Designing a minibinder against the hydrogenase maturation factor HypA

Our target is the hydrogenase maturation factor HypA from Desulfuromonadales: MHELSLTQSLIEIAEEHARREGAETIVSLTLEIGALSGVIREAVEFAFEACSRGTLAEGATLDIIDVPALGHCTDCDQQCAMQSLVDTCPHCGAFAVEIMQGQEMTLTEMEID

We start from this minibinder: QNLEEEVREFAESSIRILLRNGLIDEIEDPEVELTSSERETGRGRERSATLRIRSEDEDFTFTKIVTDDGEPIVEMRLGNLQIDLRIRRRRNQ

The two are predicted to dock like this:
């Protein structure tokens, strides 16, 4: 995952939509990052400071929400925490866990002015 | 305002940005499907349009949703990258 290129793209997409809404500035952006997304929060925070300069997002607050990884076992029908995408069910041992959340890389909210 | 045209423009600009920044490759021989809907919700009438772009290895969706209160939502799904953006205007009175 290239957090710099990802962050640049998120800012550019956000700026495009802000301009279409007639905004002069982006006040805040909210980003959800899943525990199993492969995206490092601190790298995104660093990239945001650099990539936002000279854009409508300069000075904007970046709010990052961590999303824990949860799965559902199709054999015993229970939910469980996941440490990797290829976990066995901690309740029954089956190799039948489907991820329910934790792969998010989602830009969820933008506040404009 | 033509919501279907707006979602097409959203998809085009987003794809251009992602291509330029190297997050996706050129989409070869895409199949394109545009759908729209309207329903009543607790926040009033909701209208949406979704553009789906599929190829051998890619399945992208772009959705724009508007309600009577006028705050738009744009959604994009592209592999692990998701944009599910609610756009709010700050009130500074």
């Amino acid at each position: 995952m290239h957090e710099l290129s990802l962050t640049q793209s998120l800012i550019e997409i956000a700026e495009e939509h802000a301009r279409r809404e007639g905004a002069e500035t982006i006040v805040s952006l909210t980003l959800e990052i899943g525990a199993l997304s492969g995206v490092i929060r601190e790298a995104v925070e660093f990239a945001f400071e650099a990539c936002s300069r000279g854009t409508l997002a300069e000075g904007a607050t970046l709010d990052i929400i961590d999303v824990p990884a949860l799965g559902h076992c199709t054999d015993c029908d229970q939910q469980c925490a996941m440490q990797s995408l290829v976990d066995t069910c901690p309740h029954c041992g089956a190799f039948a866990v489907e991820i329910m959340q934790g792969q998010e890389m989602t830009l969820t909210e933008m506040e404009i002015d | 305002q033509n919501l279907e045209e707006e979602v097409r423009e959203f998809a085009e600009s987003s794809i251009r940005i992602l291509l330029r920044n190297g997050l996706i490759d050129e989409i070869e021989d895409p199949e394109v499907e545009l759908t729209s809907s309207e329903r009543e919700t607790g926040r009033g009438r909701e209208r949406s349009a979704t553009l789906r772009i599929r190829s051998e290895d890619e399945d992208f969706t772009f959705t724009k949703i508007v309600t009577d209160d006028g705050e738009p939502i744009v959604e994009m799904r592209l592999g692990n990258l998701q944009i599910d953006l609610r756009i709010r205007r700050r009130r500074n009175q």

All the structures and effects we discuss come from a structure prediction model rather than from measurement, and real binding may differ.

Our first candidate makes the edits S13T and L23I, and it comes out ahead of the starting design in the prediction. On the binder's first helix, T13 rests against target E16 as serine did, while I23, in a loop, keeps leucine's contacts with target S5 and L6. Elsewhere, binder N80 gains a backbone hydrogen bond to target M105, and binder I87 loses touch with target H17. The local contacts don't explain the gain. Both edits enter the template, our name for the best design so far, on which each new candidate is built and against which it is judged.

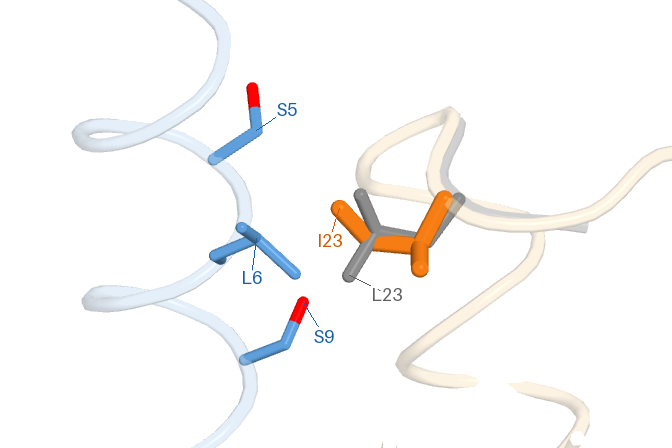
Binder edit L23I beside target S5, L6 and S9, with the old side chain in gray, the new one in orange and target residues in blue. Each close-up shows one of several predicted models, with close polar atoms joined by dashes; the text follows the consensus of the predictions, so the two can differ.

Next come E9T and I87R, which are predicted to bind far more weakly. Binder position 9 gives up its salt bridge to target R20. On the binder's fifth strand, I87 lay against target E21, M110 and I112; arginine forms a salt bridge with E21 but leaves the two hydrophobic residues. A charge pair may be poor compensation for that nonpolar packing. The template stays.

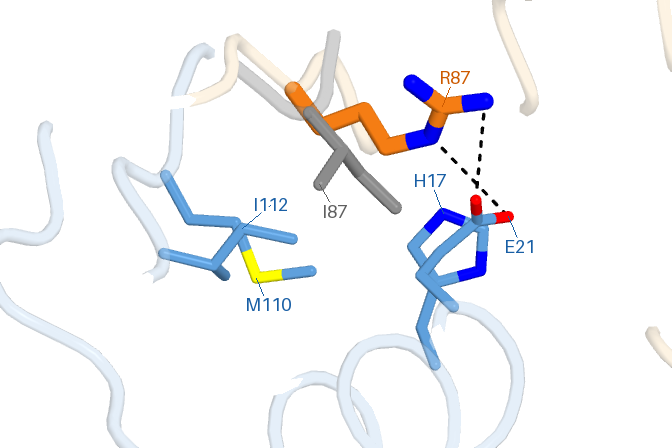
Binder edit I87R with target H17, E21, M110 and I112.

L18V and N21L, both on the first helix, are computed to be strongly unfavorable. The shorter V18 no longer reaches target I13. Binder N21 made hydrogen bonds to target S9 and E12, which a leucine side chain cannot do, although it does lie against E12 and I13. Either loss could matter, and we keep neither edit.

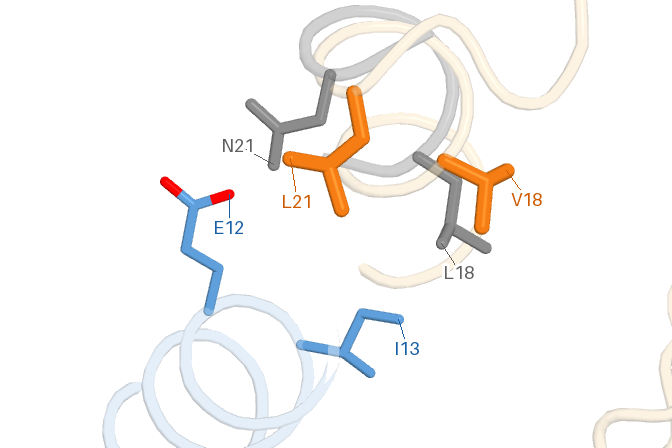
Binder edits N21L and L18V near target E12 and I13, with the old binder superimposed on the new pose.

Now take F10Y with E40R. This pair is expected to enhance affinity. Binder Y10, on the helix, sits against target H17 just as phenylalanine did, and position 40, on the first strand, has no lasting contact with the target before or after. Tyrosine's hydroxyl may suit this polar neighborhood, but no new contact accounts for the gain. Both edits join the template.

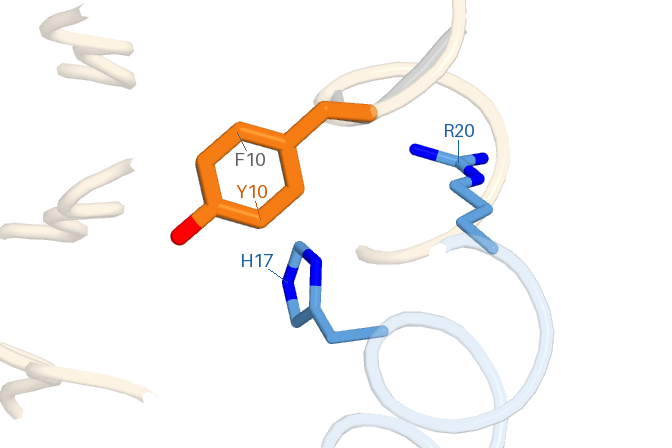
Binder edit F10Y beside target H17 and R20.

With D84N and L85K, on the fifth strand, the candidate comes out far behind in the prediction. Binder N84 keeps its backbone bond to target L107 and adds a hydrogen bond to H17. But where binder L85 lay along target L107 through M110, lysine retains only the packing against T108, plus a backbone bond to L107. A charge in this largely nonpolar spot is a plausible cost. We drop both edits.

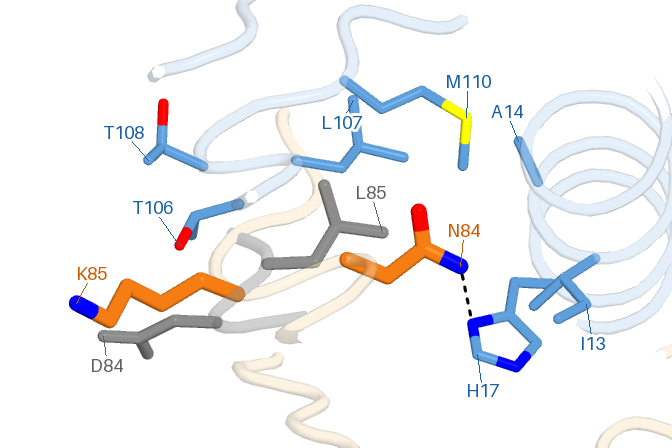
Binder edits L85K and D84N among target I13, A14, H17, L107 and M110.

On the same strand, I83L with D84V is predicted to be highly deleterious. Binder L83 stays on target I13 and trades L10 for L107. Binder V84 preserves the backbone bond to target L107 and adds contact with T106. These modest shifts don't explain so large a penalty. The template is unchanged.

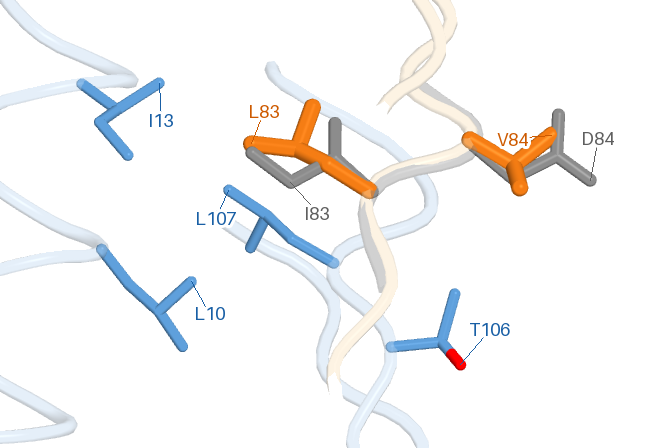
Binder edits I83L and D84V with target L10, I13, T106 and L107.

Combining I17F and Q82V is expected to reduce affinity. Binder I17 fitted against S9, E12 and I13 on the target's helix; phenylalanine leaves S9 and reaches E16. Binder V82 keeps all of glutamine's strand contacts, and binder R77 gains a salt bridge to target E104. Perhaps the ring fits less well between the helices, though we cannot separate the edits. Neither is kept.

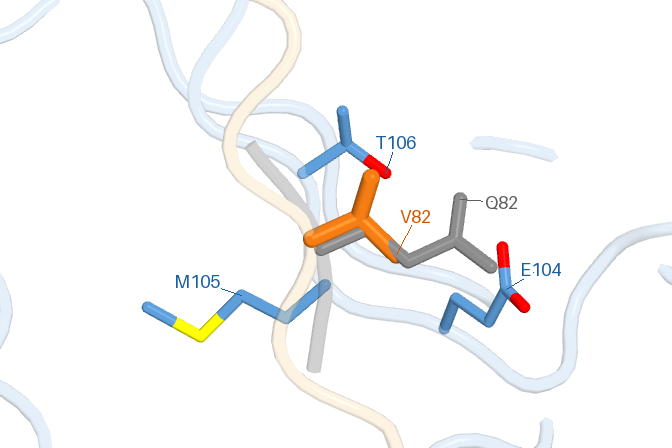
Binder edit Q82V against target E104, M105 and T106.

The candidate carrying L81M and R89P is predicted to bind more weakly. At one end of the binder's fifth strand, position 81 switches from target L6 to M1. At the other, proline loses arginine's hydrogen bond to the backbone of target E21 and only grazes I112. Binder N80 also loses its backbone bond to target M105, so both ends of the strand seem less secure. We set this pair aside.

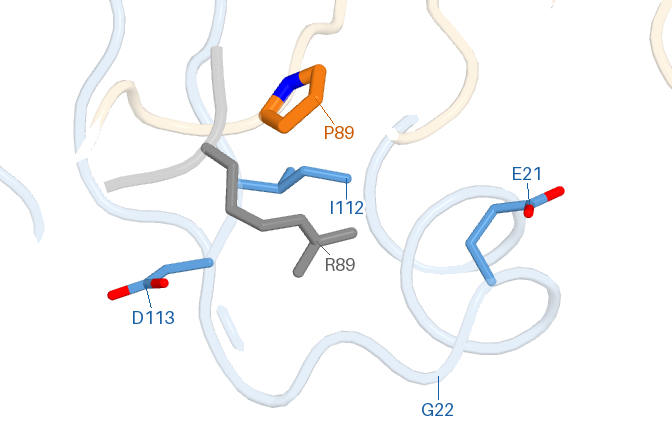
Binder edit R89P near target E21, G22, I112 and D113.

What about L85M with R86P? Together they are computed to be very unfavorable. Binder M85 now touches target A14, H17 and L107. Binder R86 made backbone hydrogen bonds to target T108 and M110, and proline, which has no amide hydrogen to donate, loses the one to T108. That probably disrupts the pairing between the two proteins' strands. The template stands.

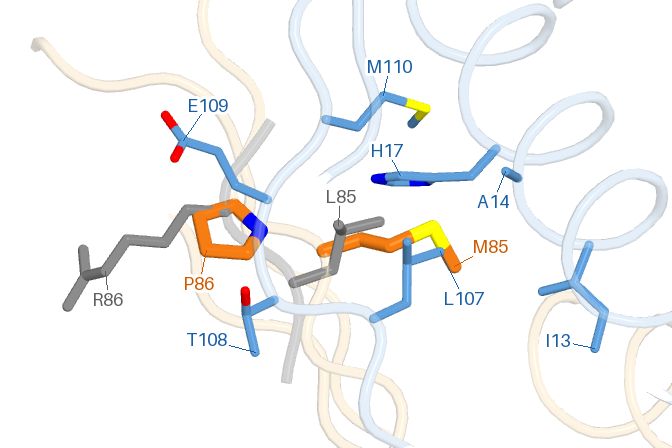
Binder edits L85M and R86P with target I13, A14, H17 and L107 through M110.

L85M appears again, now with F60V, and this candidate is predicted to bind more tightly. Here methionine keeps leucine's contacts along target L107 through M110, while binder L81 gains packing against target M105 and binder I83 against target L107. Position 60, on the binder's third strand, makes no sustained target contact in either form. We can't assign the credit, but proline now looks like the main problem in the previous candidate. F60V and L85M both go into the template.

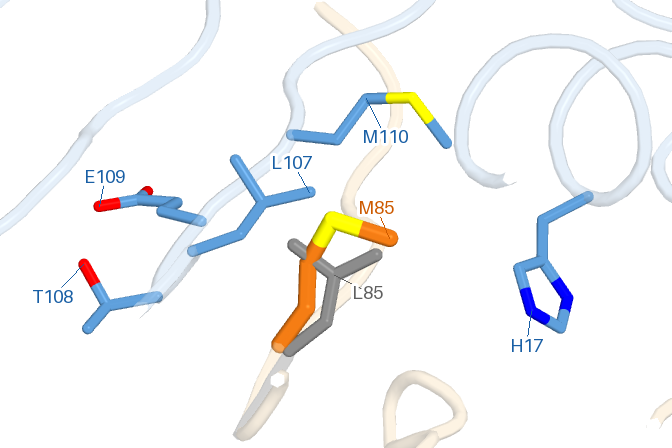
Binder edit L85M beside target H17 and L107 through M110.

Pairing E9T with R88K is predicted to be neutral. Binder T9 touches target R20 without the salt bridge. Binder K88 does what arginine did, pairing its charge with target E109 and its backbone with M110 and I112. Since E9T is tolerated here, I87R probably drove the earlier large penalty. With no clear gain, we keep the template.

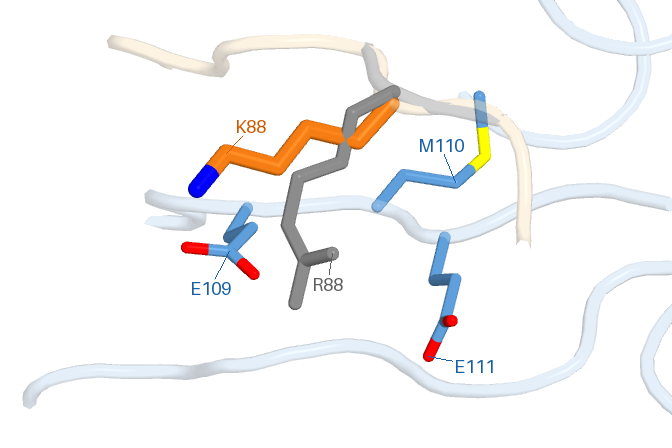
Binder edit R88K with target E109, M110 and E111.

I83L and R90K come out about level with the template in the prediction. Binder L83 keeps target L107 but leaves L10 and I13, and binder M76 picks up the I13 contact. In the loop after the strand, binder K90 holds the backbone bond to target I112, while the salt bridge to D113 becomes simple packing. This casts suspicion on D84V in the earlier I83L pair, although the template has changed since. Neither edit is adopted.

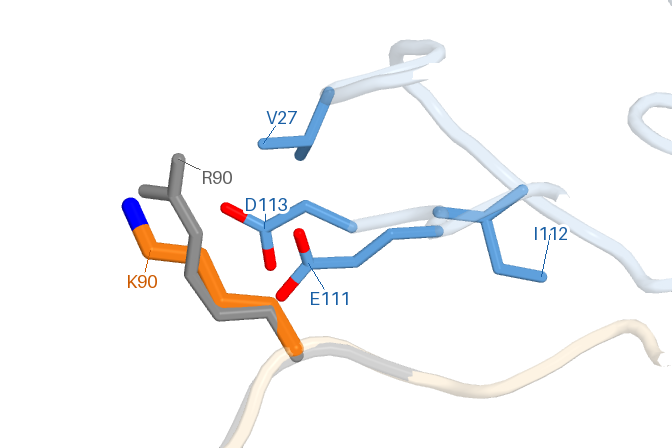
Binder edit R90K near target V27, E111, I112 and D113.

Back on the first helix, E12R and L19Q are expected to leave affinity much as it is. Neither binder position engages the target consistently, before or after, which may be why even a charge reversal passes quietly. The template remains the same.

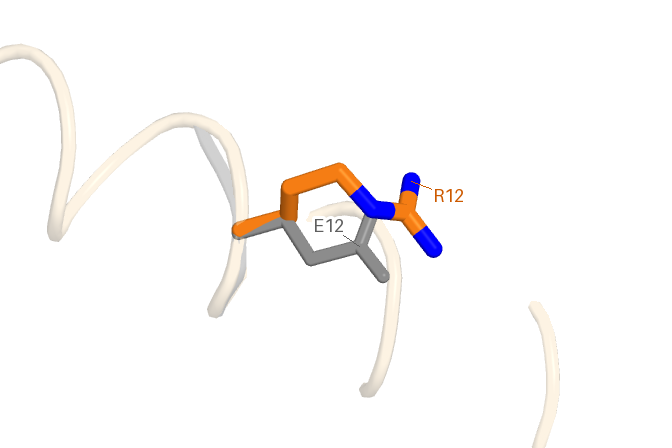
Binder edit E12R, with no target residue near enough to show.

Then we have R20E with M85L, a combination computed to make little difference. Binder position 20 loses its salt bridge to target E12, so that bridge appears dispensable. Binder L85 covers the same stretch as methionine, target L107 through M110. Unless the edits offset each other, either side chain serves at 85. The template keeps R20 and M85.

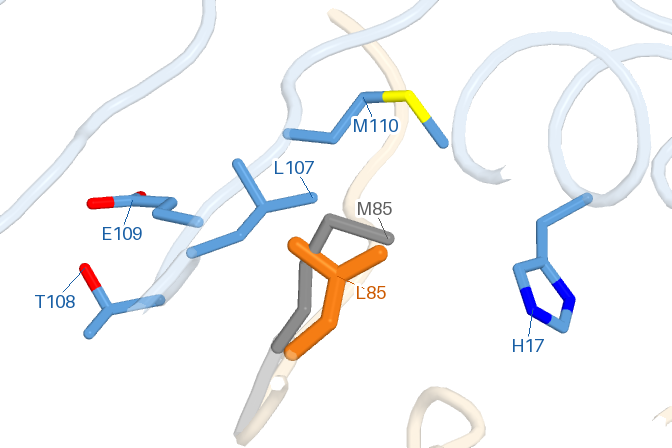
Binder edit M85L beside target H17 and L107 through M110.

M85W together with R86M is expected to reduce affinity sharply. Tryptophan keeps the contacts along target L107 through M110 and also reaches A14 and H17, while binder M86 loses the backbone bond to target T108. The bulky ring may be prying the strands apart, or losing arginine may matter in itself. Touching more of the target doesn't guarantee a better fit, and we discard both edits.

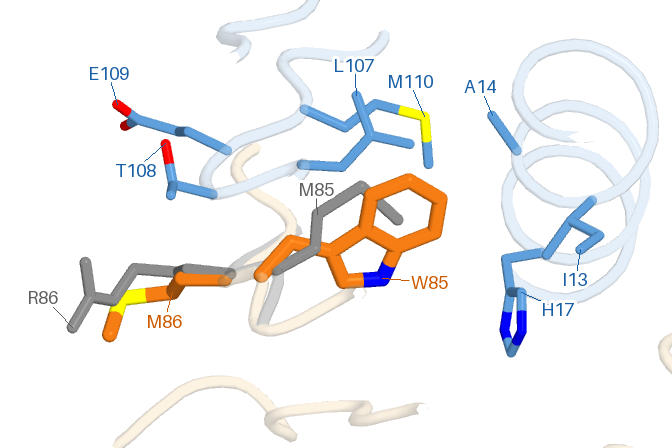
Binder edits M85W and R86M with target I13, A14, H17 and L107 through M110.

Where a loop enters the fifth strand, N80R and L81W put the candidate behind in the prediction. Binder R80 retains asparagine's contact with target Q103 and its backbone bond to M105. Binder W81 stays on target L6 and M105 but exchanges L10 for V39. Leucine may simply match this hydrophobic patch better, and the template stays as it is.

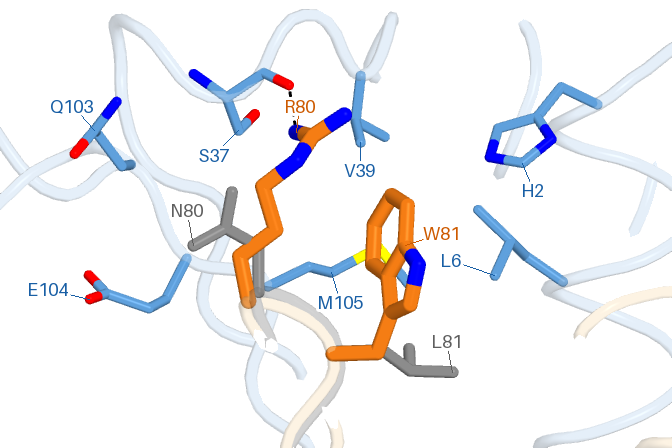
Binder edits L81W and N80R among target L6, V39, Q103 and M105.

The edits R20P and V74H are predicted to be severely deleterious. Binder position 20 loses its salt bridge to target E12, but that loss was tolerated with glutamate, so proline distorting the helix is a likelier cause. On the fourth strand, binder H74 still meets target H17, though with a larger, more polar side chain. Binder E71 also comes close to the like charge of target E21. We take neither edit.

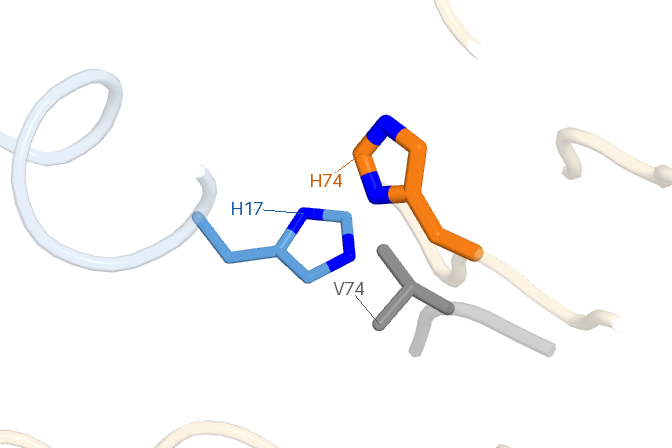
Binder edit V74H next to target H17.

With E9L and L18F, the candidate is predicted to bind about as tightly as the template. Binder L9 leans on target R20 in place of the salt bridge, and binder F18 settles against target S9 and I13, which leucine only brushed. The changes may cancel, or each may matter little. They are not carried forward.

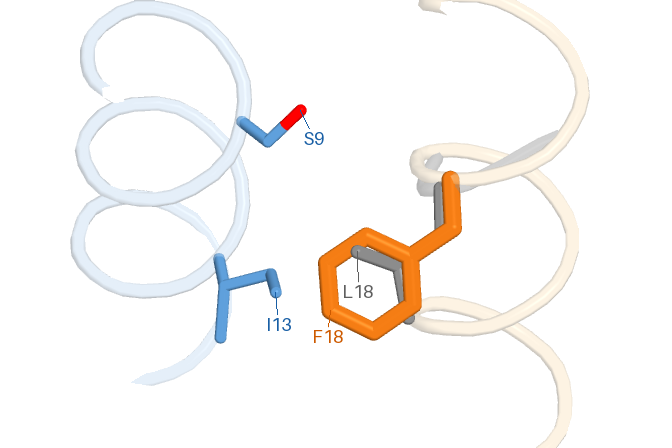
Binder edit L18F beside target S9 and I13.

Two loop edits, N2T and P72L, are predicted to be neutral. Binder position 2 has no persistent target contact either way, while L72 rests more fully on target E21 than proline did. Target R20 gains a hydrogen bond from binder Q1, but also has the positive charge of binder K64 nearby. The added contacts bring no clear advantage, and the template holds.

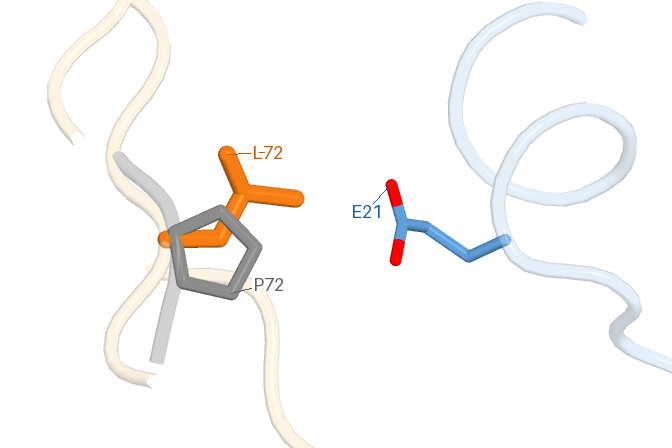
Binder edit P72L next to target E21.

The best design therefore carries F10Y, S13T, L23I, E40R, F60V and L85M. It comes out far ahead of the start in the prediction, with a confidently modelled interface. Here is its sequence: QNLEEEVREYAETSIRILLRNGIIDEIEDPEVELTSSERRTGRGRERSATLRIRSEDEDVTFTKIVTDDGEPIVEMRLGNLQIDMRIRRRRNQ

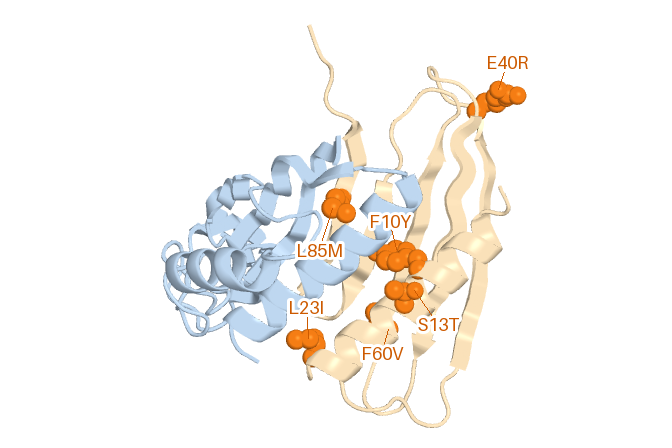
The whole final complex, with the target in pale blue, the binder in pale orange and side chains that differ from the start as orange spheres.

So what does HypA want from a binder? The predictions favor a strand whose backbone pairs with target M105 through I112, using binder positions 82, 84, 86 and 88, flanked by 80 and 90. Between these, they favor medium-sized hydrophobic side chains: leucine at 81, isoleucine or perhaps leucine at 83, methionine or leucine at 85, and isoleucine at 87. Against the target's helix, the favored binder has an aromatic ring at 10, isoleucine at 17, leucine or phenylalanine at 18, a hydrogen-bonding asparagine at 21 and a branched hydrophobic residue at 23. The salt bridges from binder positions 9, 20 and 90 each appear negotiable.

Because the edits came in pairs, the cautions are inferences. The predictions favor keeping proline out of the binder's contacting helix and strand, charge out of 85 and 87, and tryptophan out of 81 and 85, while leaving D84 in place. Above all, they favor unbroken backbone pairing with closely fitting nonpolar side chains beside it.